User: An arginine on a loop of the target, a toxin from Pseudomonadota, sits beside a patch of helix and strand. How does this 72-residue minibinder meet that site?

Target: MSTFRLTADAKNDLVEIRRYTLHQWGALQASTYLAELRSTFHLLAESPRLGRARPDVAPGVLSFPHGGHVVYYQTRESVLIVFAVLHKSMVPESHLTSRSPE

Starting binder: QEEDDEEEEEEDEEIYEELASIATMFYREIRKSGNPKLIKEFLEALEKFMKKPTEDSPEDFQKYAKKLLSKQ

Backbone model:
Amino acid sequence: MSTFRLTADAKNDLVEIRRYTLHQWGALQASTYLAELRSTFHLLAESPRLGRARPDVAPGVLSFPHGGHVVYYQTRESVLIVFAVLHKSMVPESHLTSRSPE
Amino acid sequence: QEEDDEEEEEEDEEIYEELASIATMFYREIRKSGNPKLIKEFLEALEKFMKKPTEDSPEDFQKYAKKLLSKQ
Repeated sequence: MSTFRLTADAKNDLVEIRRYTLHQWGALQASTYLAELRSTFHLLAESPRLGRARPDVAPGVLSFPHGGHVVYYQTRESVLIVFAVLHKSMVPESHLTSRSPE
Repeated sequence: QEEDDEEEEEEDEEIYEELASIATMFYREIRKSGNPKLIKEFLEALEKFMKKPTEDSPEDFQKYAKKLLSKQ
């Protein structure tokens, strides 16, 4: 059995993504994109090694692209911890150094 | 001489992103099947494709994923 958790920061990222996609594409497309994102979290929980190692962010951090966003995560005690979902145009160092993936 | 390295890295990133896009598209459908054998086969294949992607990998994986879906 595979599980994932979102940090408070990652949940806020999803709220902003939902707001943006709702405004840009409407409710159906926003709902679909968020459902696809959740499916990606399940995929990564089953196979955490699919992501790229990101030692530039912090030891043990991985990233995985989804649409125009990048999912940042790590594993703690067999649980996948998603701590950021950022647009791929964002520089991770300036957005992630203040976040704790704990 | 050094400019070729940057172009090769950019192509590898595009291949990786394309594979990830195909994977997420098909994983949602594979997971809906509720078939643990198909899910396992999908994940094992995906891990292989993403470890050493080539420019043919996205098309090859897409064909494989479509084949898996047709089995259910």

Expert: The binder's first helix runs from that arginine, target R52, across target F64 and P65 to the target helix carrying S39, T40, H42 and L43. Its second helix lies against the target around E46, S47 and L50. All structures and binding outcomes here are computed predictions, not measurements. Each step mutates the parent sequence, meaning the best binder so far.

User: Is binding better after E13D+Y16E, or not?

Expert: Not better; it's predicted to be about unchanged, so the parent sequence stays. In the first helix, D13 keeps the salt bridge to target R52. E16 gives up tyrosine's hydrogen bonds to the target backbone at L50 and R52, but still touches P65 and forms its own salt bridge with R52, which may compensate.

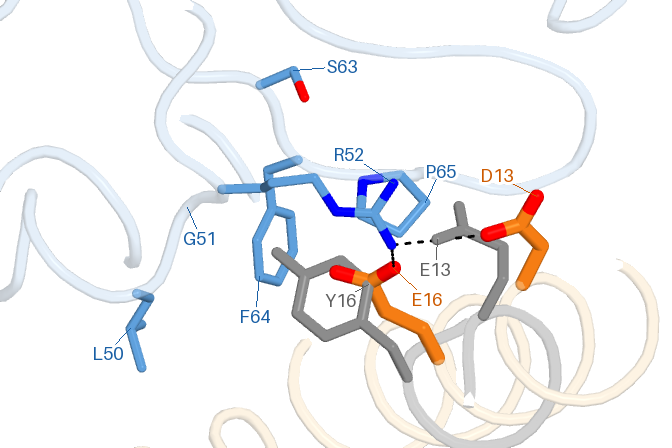
E13D+Y16E near target L50, R52 and P65, with old side chains gray, new ones orange and target residues blue. Only one of the repeated predictions is pictured each time, with dashes for its possible hydrogen bonds; the description keeps to bonds found in a majority of the models.

User: Does Y27L raise, lower or preserve binding?

Expert: It lowers predicted binding. The first-helix tyrosine rests against target H42 and L43, while leucine reaches only L43. Binder R28 also loses target S39, and binder R31 its hydrogen bond to H42. A broad ring seems to cover this surface better.

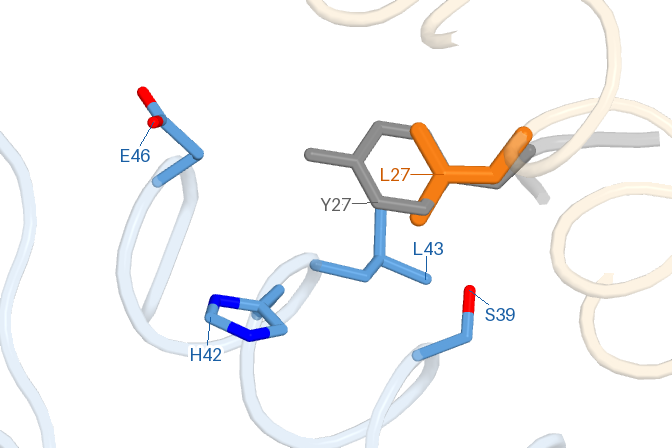
Y27L beside target H42 and L43.

User: Which binds more strongly, E17F+L43W or the parent sequence?

Expert: The parent sequence, by a large predicted margin. Binder E17 normally touches target P65 and pairs with K88, while binder L43, in the second helix, meets target E46. The variant cannot be placed reliably, so the lost charge, the added bulk or both could be responsible.

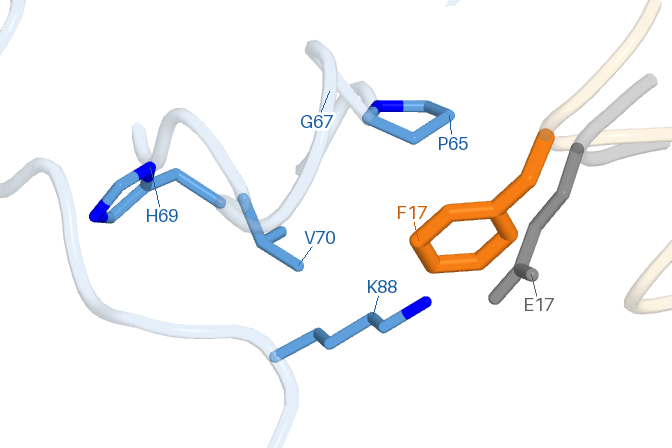
E17F near target P65 and K88.

User: Is T24L an upgrade?

Expert: Yes, a predicted upgrade, and it enters the parent sequence. The first-helix threonine touches target T40 and H66; leucine lies along E36, S39 and T40. Its larger nonpolar surface probably fits the target helix better, outweighing the loss of binder R31's hydrogen bond to target H42.

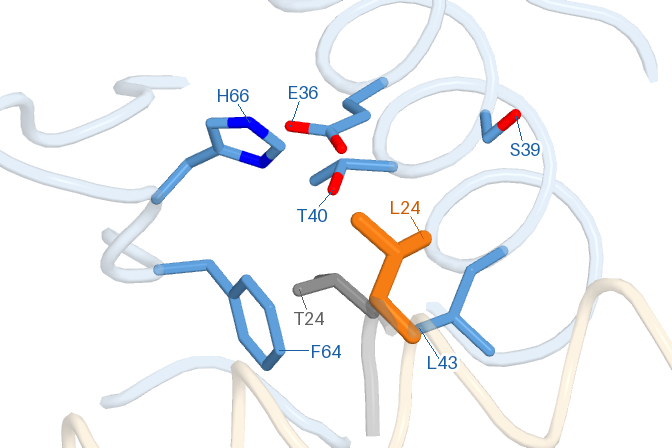
T24L among target E36, S39, T40 and H66.

User: Where does E17Y+L24R stand relative to the parent sequence?

Expert: Far behind it in the predictions. Y17 still touches target P65 but cannot form the salt bridge to K88. R24 pairs with target E36 and touches H66, leaving S39 and T40. The new charge pair apparently fails to repay those losses.

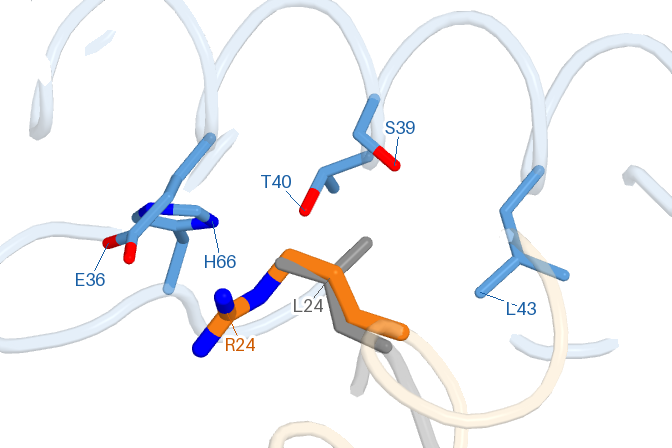
L24R near target E36, T40 and H66.

User: Is binding better after D12S+P36R, or not?

Expert: Better, yes, as modelled, and both mutations carry forward. Binder position 12 only grazes target R52 before and after, and position 36, in the second helix, has no lasting contact either way. Elsewhere, binder R28 gains a salt bridge to target E36 and a hydrogen bond to S39, while binder L46 leaves target L43. The benefit may be indirect, and neither mutation can be credited alone.

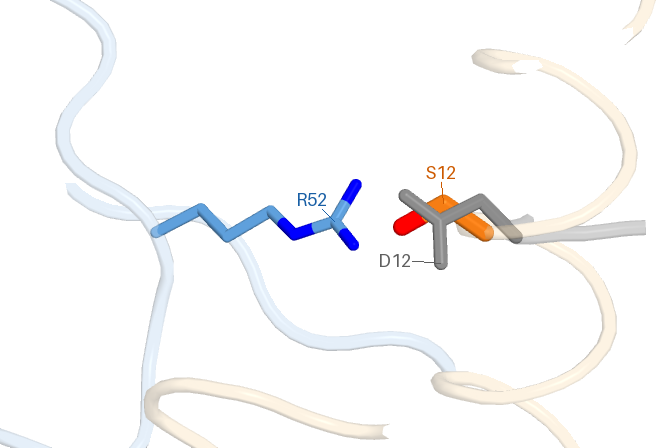
D12S near target R52.

User: Does E13Q raise, lower or preserve binding?

Expert: It roughly preserves predicted binding, and the parent sequence stays. The salt bridge to target R52 becomes a hydrogen bond, suggesting that a neutral polar partner suffices here.

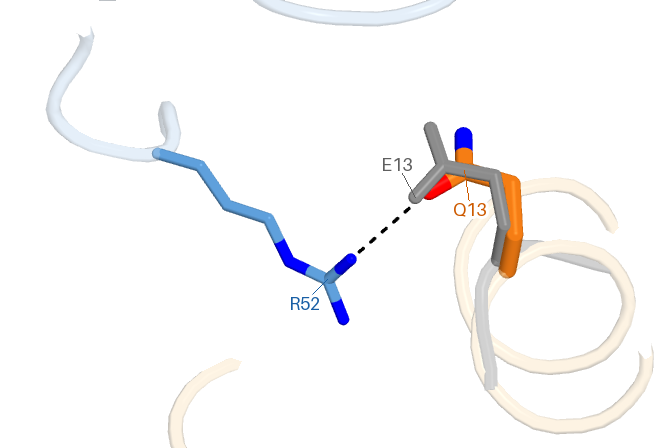
E13Q beside target R52.

User: How does Y27F+L46V+E47D rank against the parent sequence?

Expert: The parent sequence is predicted to bind more strongly. F27 keeps target H42 and L43 and adds E46, and V46 still touches target L50. In the second helix, D47 trades glutamate's hydrogen bond to target S47 and contact with L50 for a salt bridge with R49. That trade may be the cost, though it isn't isolated.

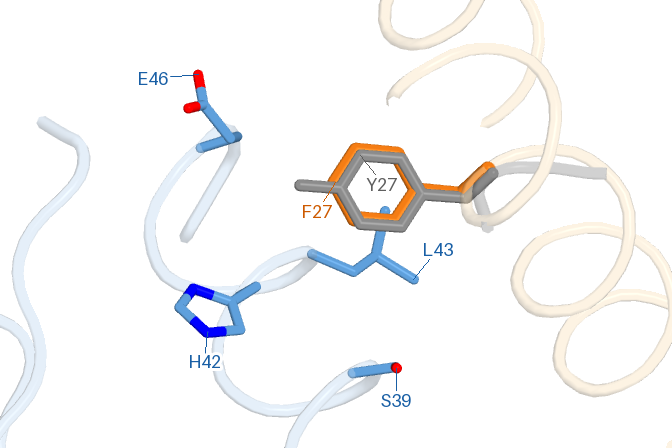
Y27F beside target H42, L43 and E46.

User: Is E13Q+Y27F+L46A an upgrade?

Expert: Yes, a computed upgrade, and all three join the parent sequence. Q13 hydrogen-bonds to target R52, and F27 again adds target E46. The small A46 nearly lets go of target L50, while binder M50 gains contact with it, perhaps using the freed room. Binder L24 loses target E36, and binder K51 comes near the like-charged target R49. Since E13Q alone is neutral and Y27F also appears in a losing variant, the credit belongs to the combination.

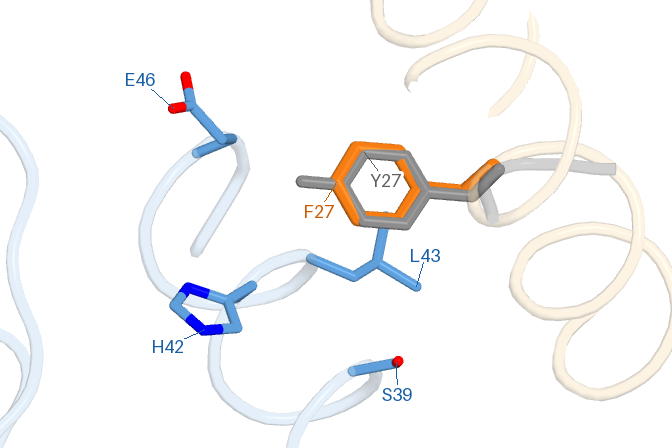
Y27F with target S39, H42, L43 and E46.

User: Where does L24H+R31Q stand?

Expert: Behind the parent sequence in predicted binding. H24 keeps target S39 and T40, adds E36 and H66, and hydrogen-bonds to the E36 backbone. Q31, however, loses arginine's hydrogen bond to target S39 and its contact with H42. That loss, or the price of burying a polar ring, may outweigh the additions.

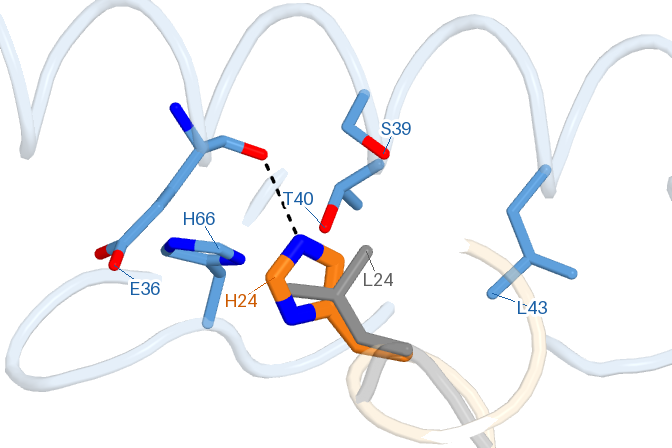
L24H among target E36, S39, T40 and H66.

User: Is binding better after P53L, or not?

Expert: No, it's predicted to be far worse. This binder loop proline only brushes target R52, yet the variant has no dependable bound arrangement. Contacts don't explain that; proline's rigidity may help shape the binder.

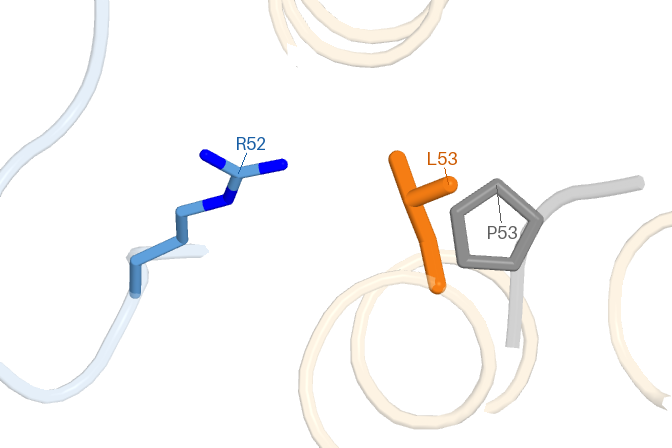
P53L near target R52.

User: Does Y16R+L24Y raise, lower or preserve binding?

Expert: It sharply lowers predicted binding. R16 loses the hydrogen bonds to the target backbone and the contact with P65, and puts a positive charge beside target R52, where repulsion is likely. Y24 leaves target S39 and touches E36, T40 and H66, which may also matter.

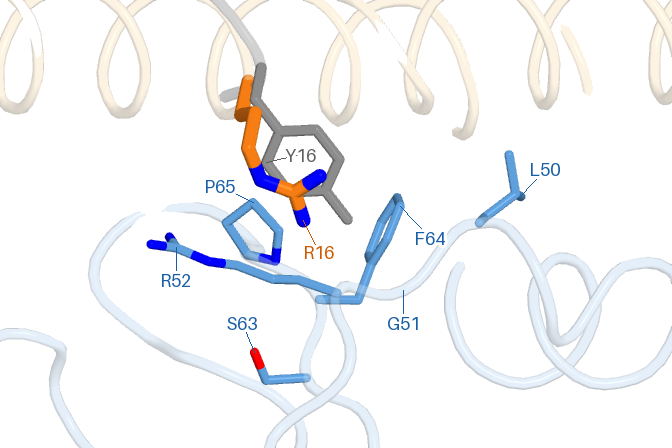
Y16R near target L50, R52 and P65.

User: Which binds more strongly, Y16S+F27R+E47D or the parent sequence?

Expert: The parent sequence is expected to be far stronger. The variant has no trustworthy placement from which to read new contacts. It removes the rings facing target R52 and H42 and shortens the side chain reaching target S47, plausibly weakening several anchors at once.

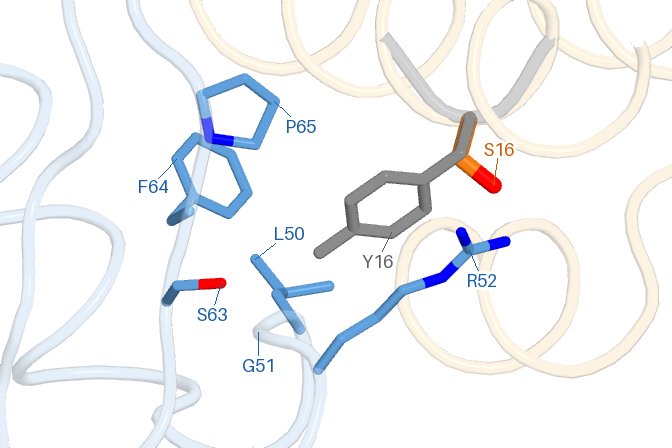
Y16S laid onto the parent sequence's pose, near target L50, R52 and P65.

User: Is A20Y+R28Y an upgrade?

Expert: No, a large predicted downgrade, with no convincing docked position. In the first helix, A20 sits against target F64 and P65, where tyrosine may not fit. Replacing R28 also removes the charge that pairs with target E36.

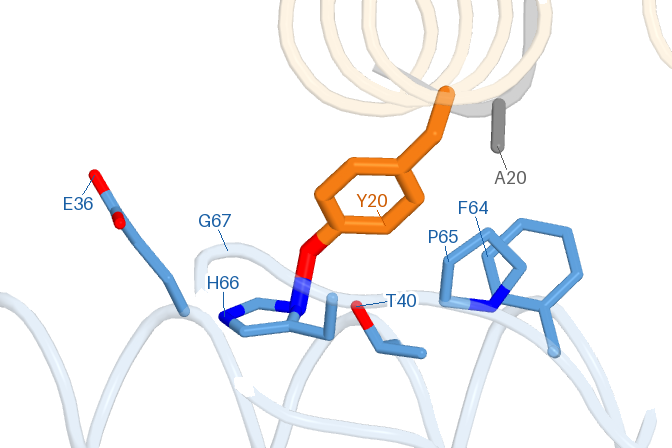
A20Y near target F64, P65 and H66.

User: Where does E17K+E47I stand?

Expert: Far behind the parent sequence, as modelled, and its placement is uncertain. K17 would face the positive target K88 with another positive charge, and I47 cannot make glutamate's hydrogen bond to target S47. Either could contribute.

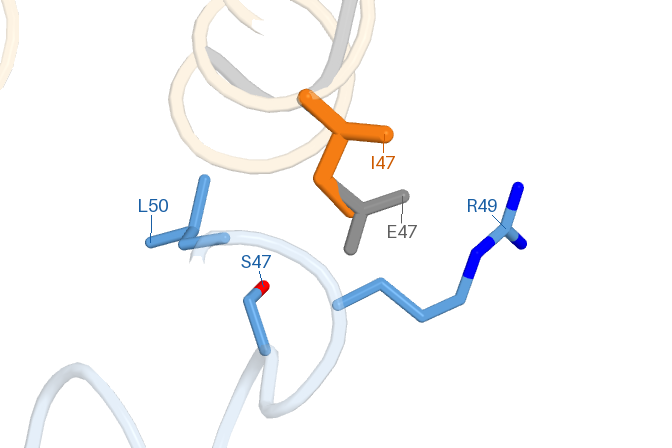
E47I laid onto the parent sequence's pose, near target S47, R49 and L50.

User: Is binding better after Y16R+L24I+R28Q, or not?

Expert: No, predicted binding is worse. R16 merely skims the target loop that tyrosine hydrogen-bonds to. I24 keeps target T40 but shifts from S39 toward F64 and H66, and Q28 keeps target S39 without the E36 salt bridge. Binder M50 also loses target L50, so the cost may be shared.

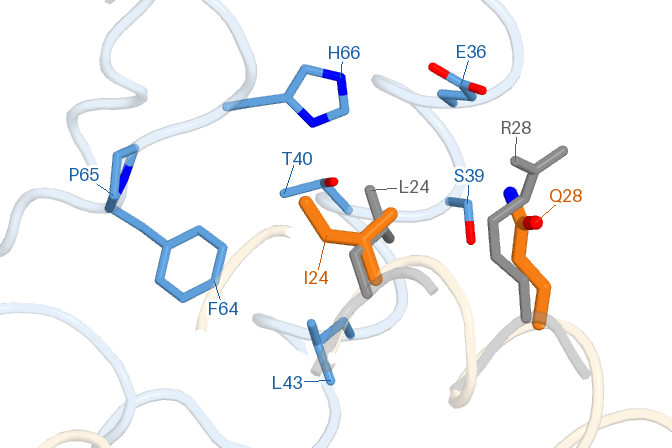
L24I+R28Q near target E36, S39, T40, F64 and H66.

User: Which design is best overall?

Expert: The one carrying D12S+E13Q+T24L+Y27F+P36R+L46A, which has a confidently modelled interface and is predicted to bind far better than the start.

Final binder: QEEDDEEEEEESQEIYEELASIALMFFREIRKSGNRKLIKEFLEAAEKFMKKPTEDSPEDFQKYAKKLLSKQ

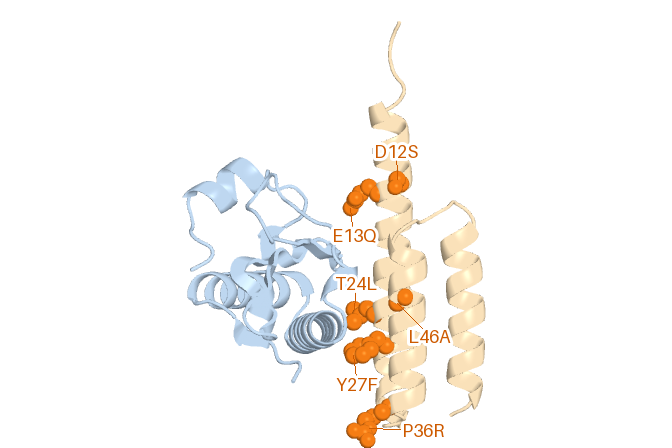
The whole final complex, with the target pale blue, the binder pale orange and side chains that differ from the start as orange spheres.

User: What does this target want from a binder?

Expert: The predictions favor a nonpolar middle on the binder's first helix: small A20 against target F64 and P65, leucine at 24 against target S39 and T40, and an aromatic ring at 27 over target H42 and L43. Positions 24 and 27 have single-mutation support, while most other preferences are inferred from combinations.

Around that middle, they favor complementary polar groups: binder E17 for target K88, binder R28 for target E36, and binder R31 for target S39 and H42. Near target R52, binder position 13 accepts an acid or glutamine, and Y16 holds the loop backbone, although glutamate there is tolerated alongside D13. On the second helix, they favor E47 reaching target S47 and M50 covering target L50 and F64, while position 46 can be small.

The predictions argue against positive charges facing target R52 or K88, bulk at binder position 20, loss of the ring at 27, and replacing the binder's loop proline P53 with leucine.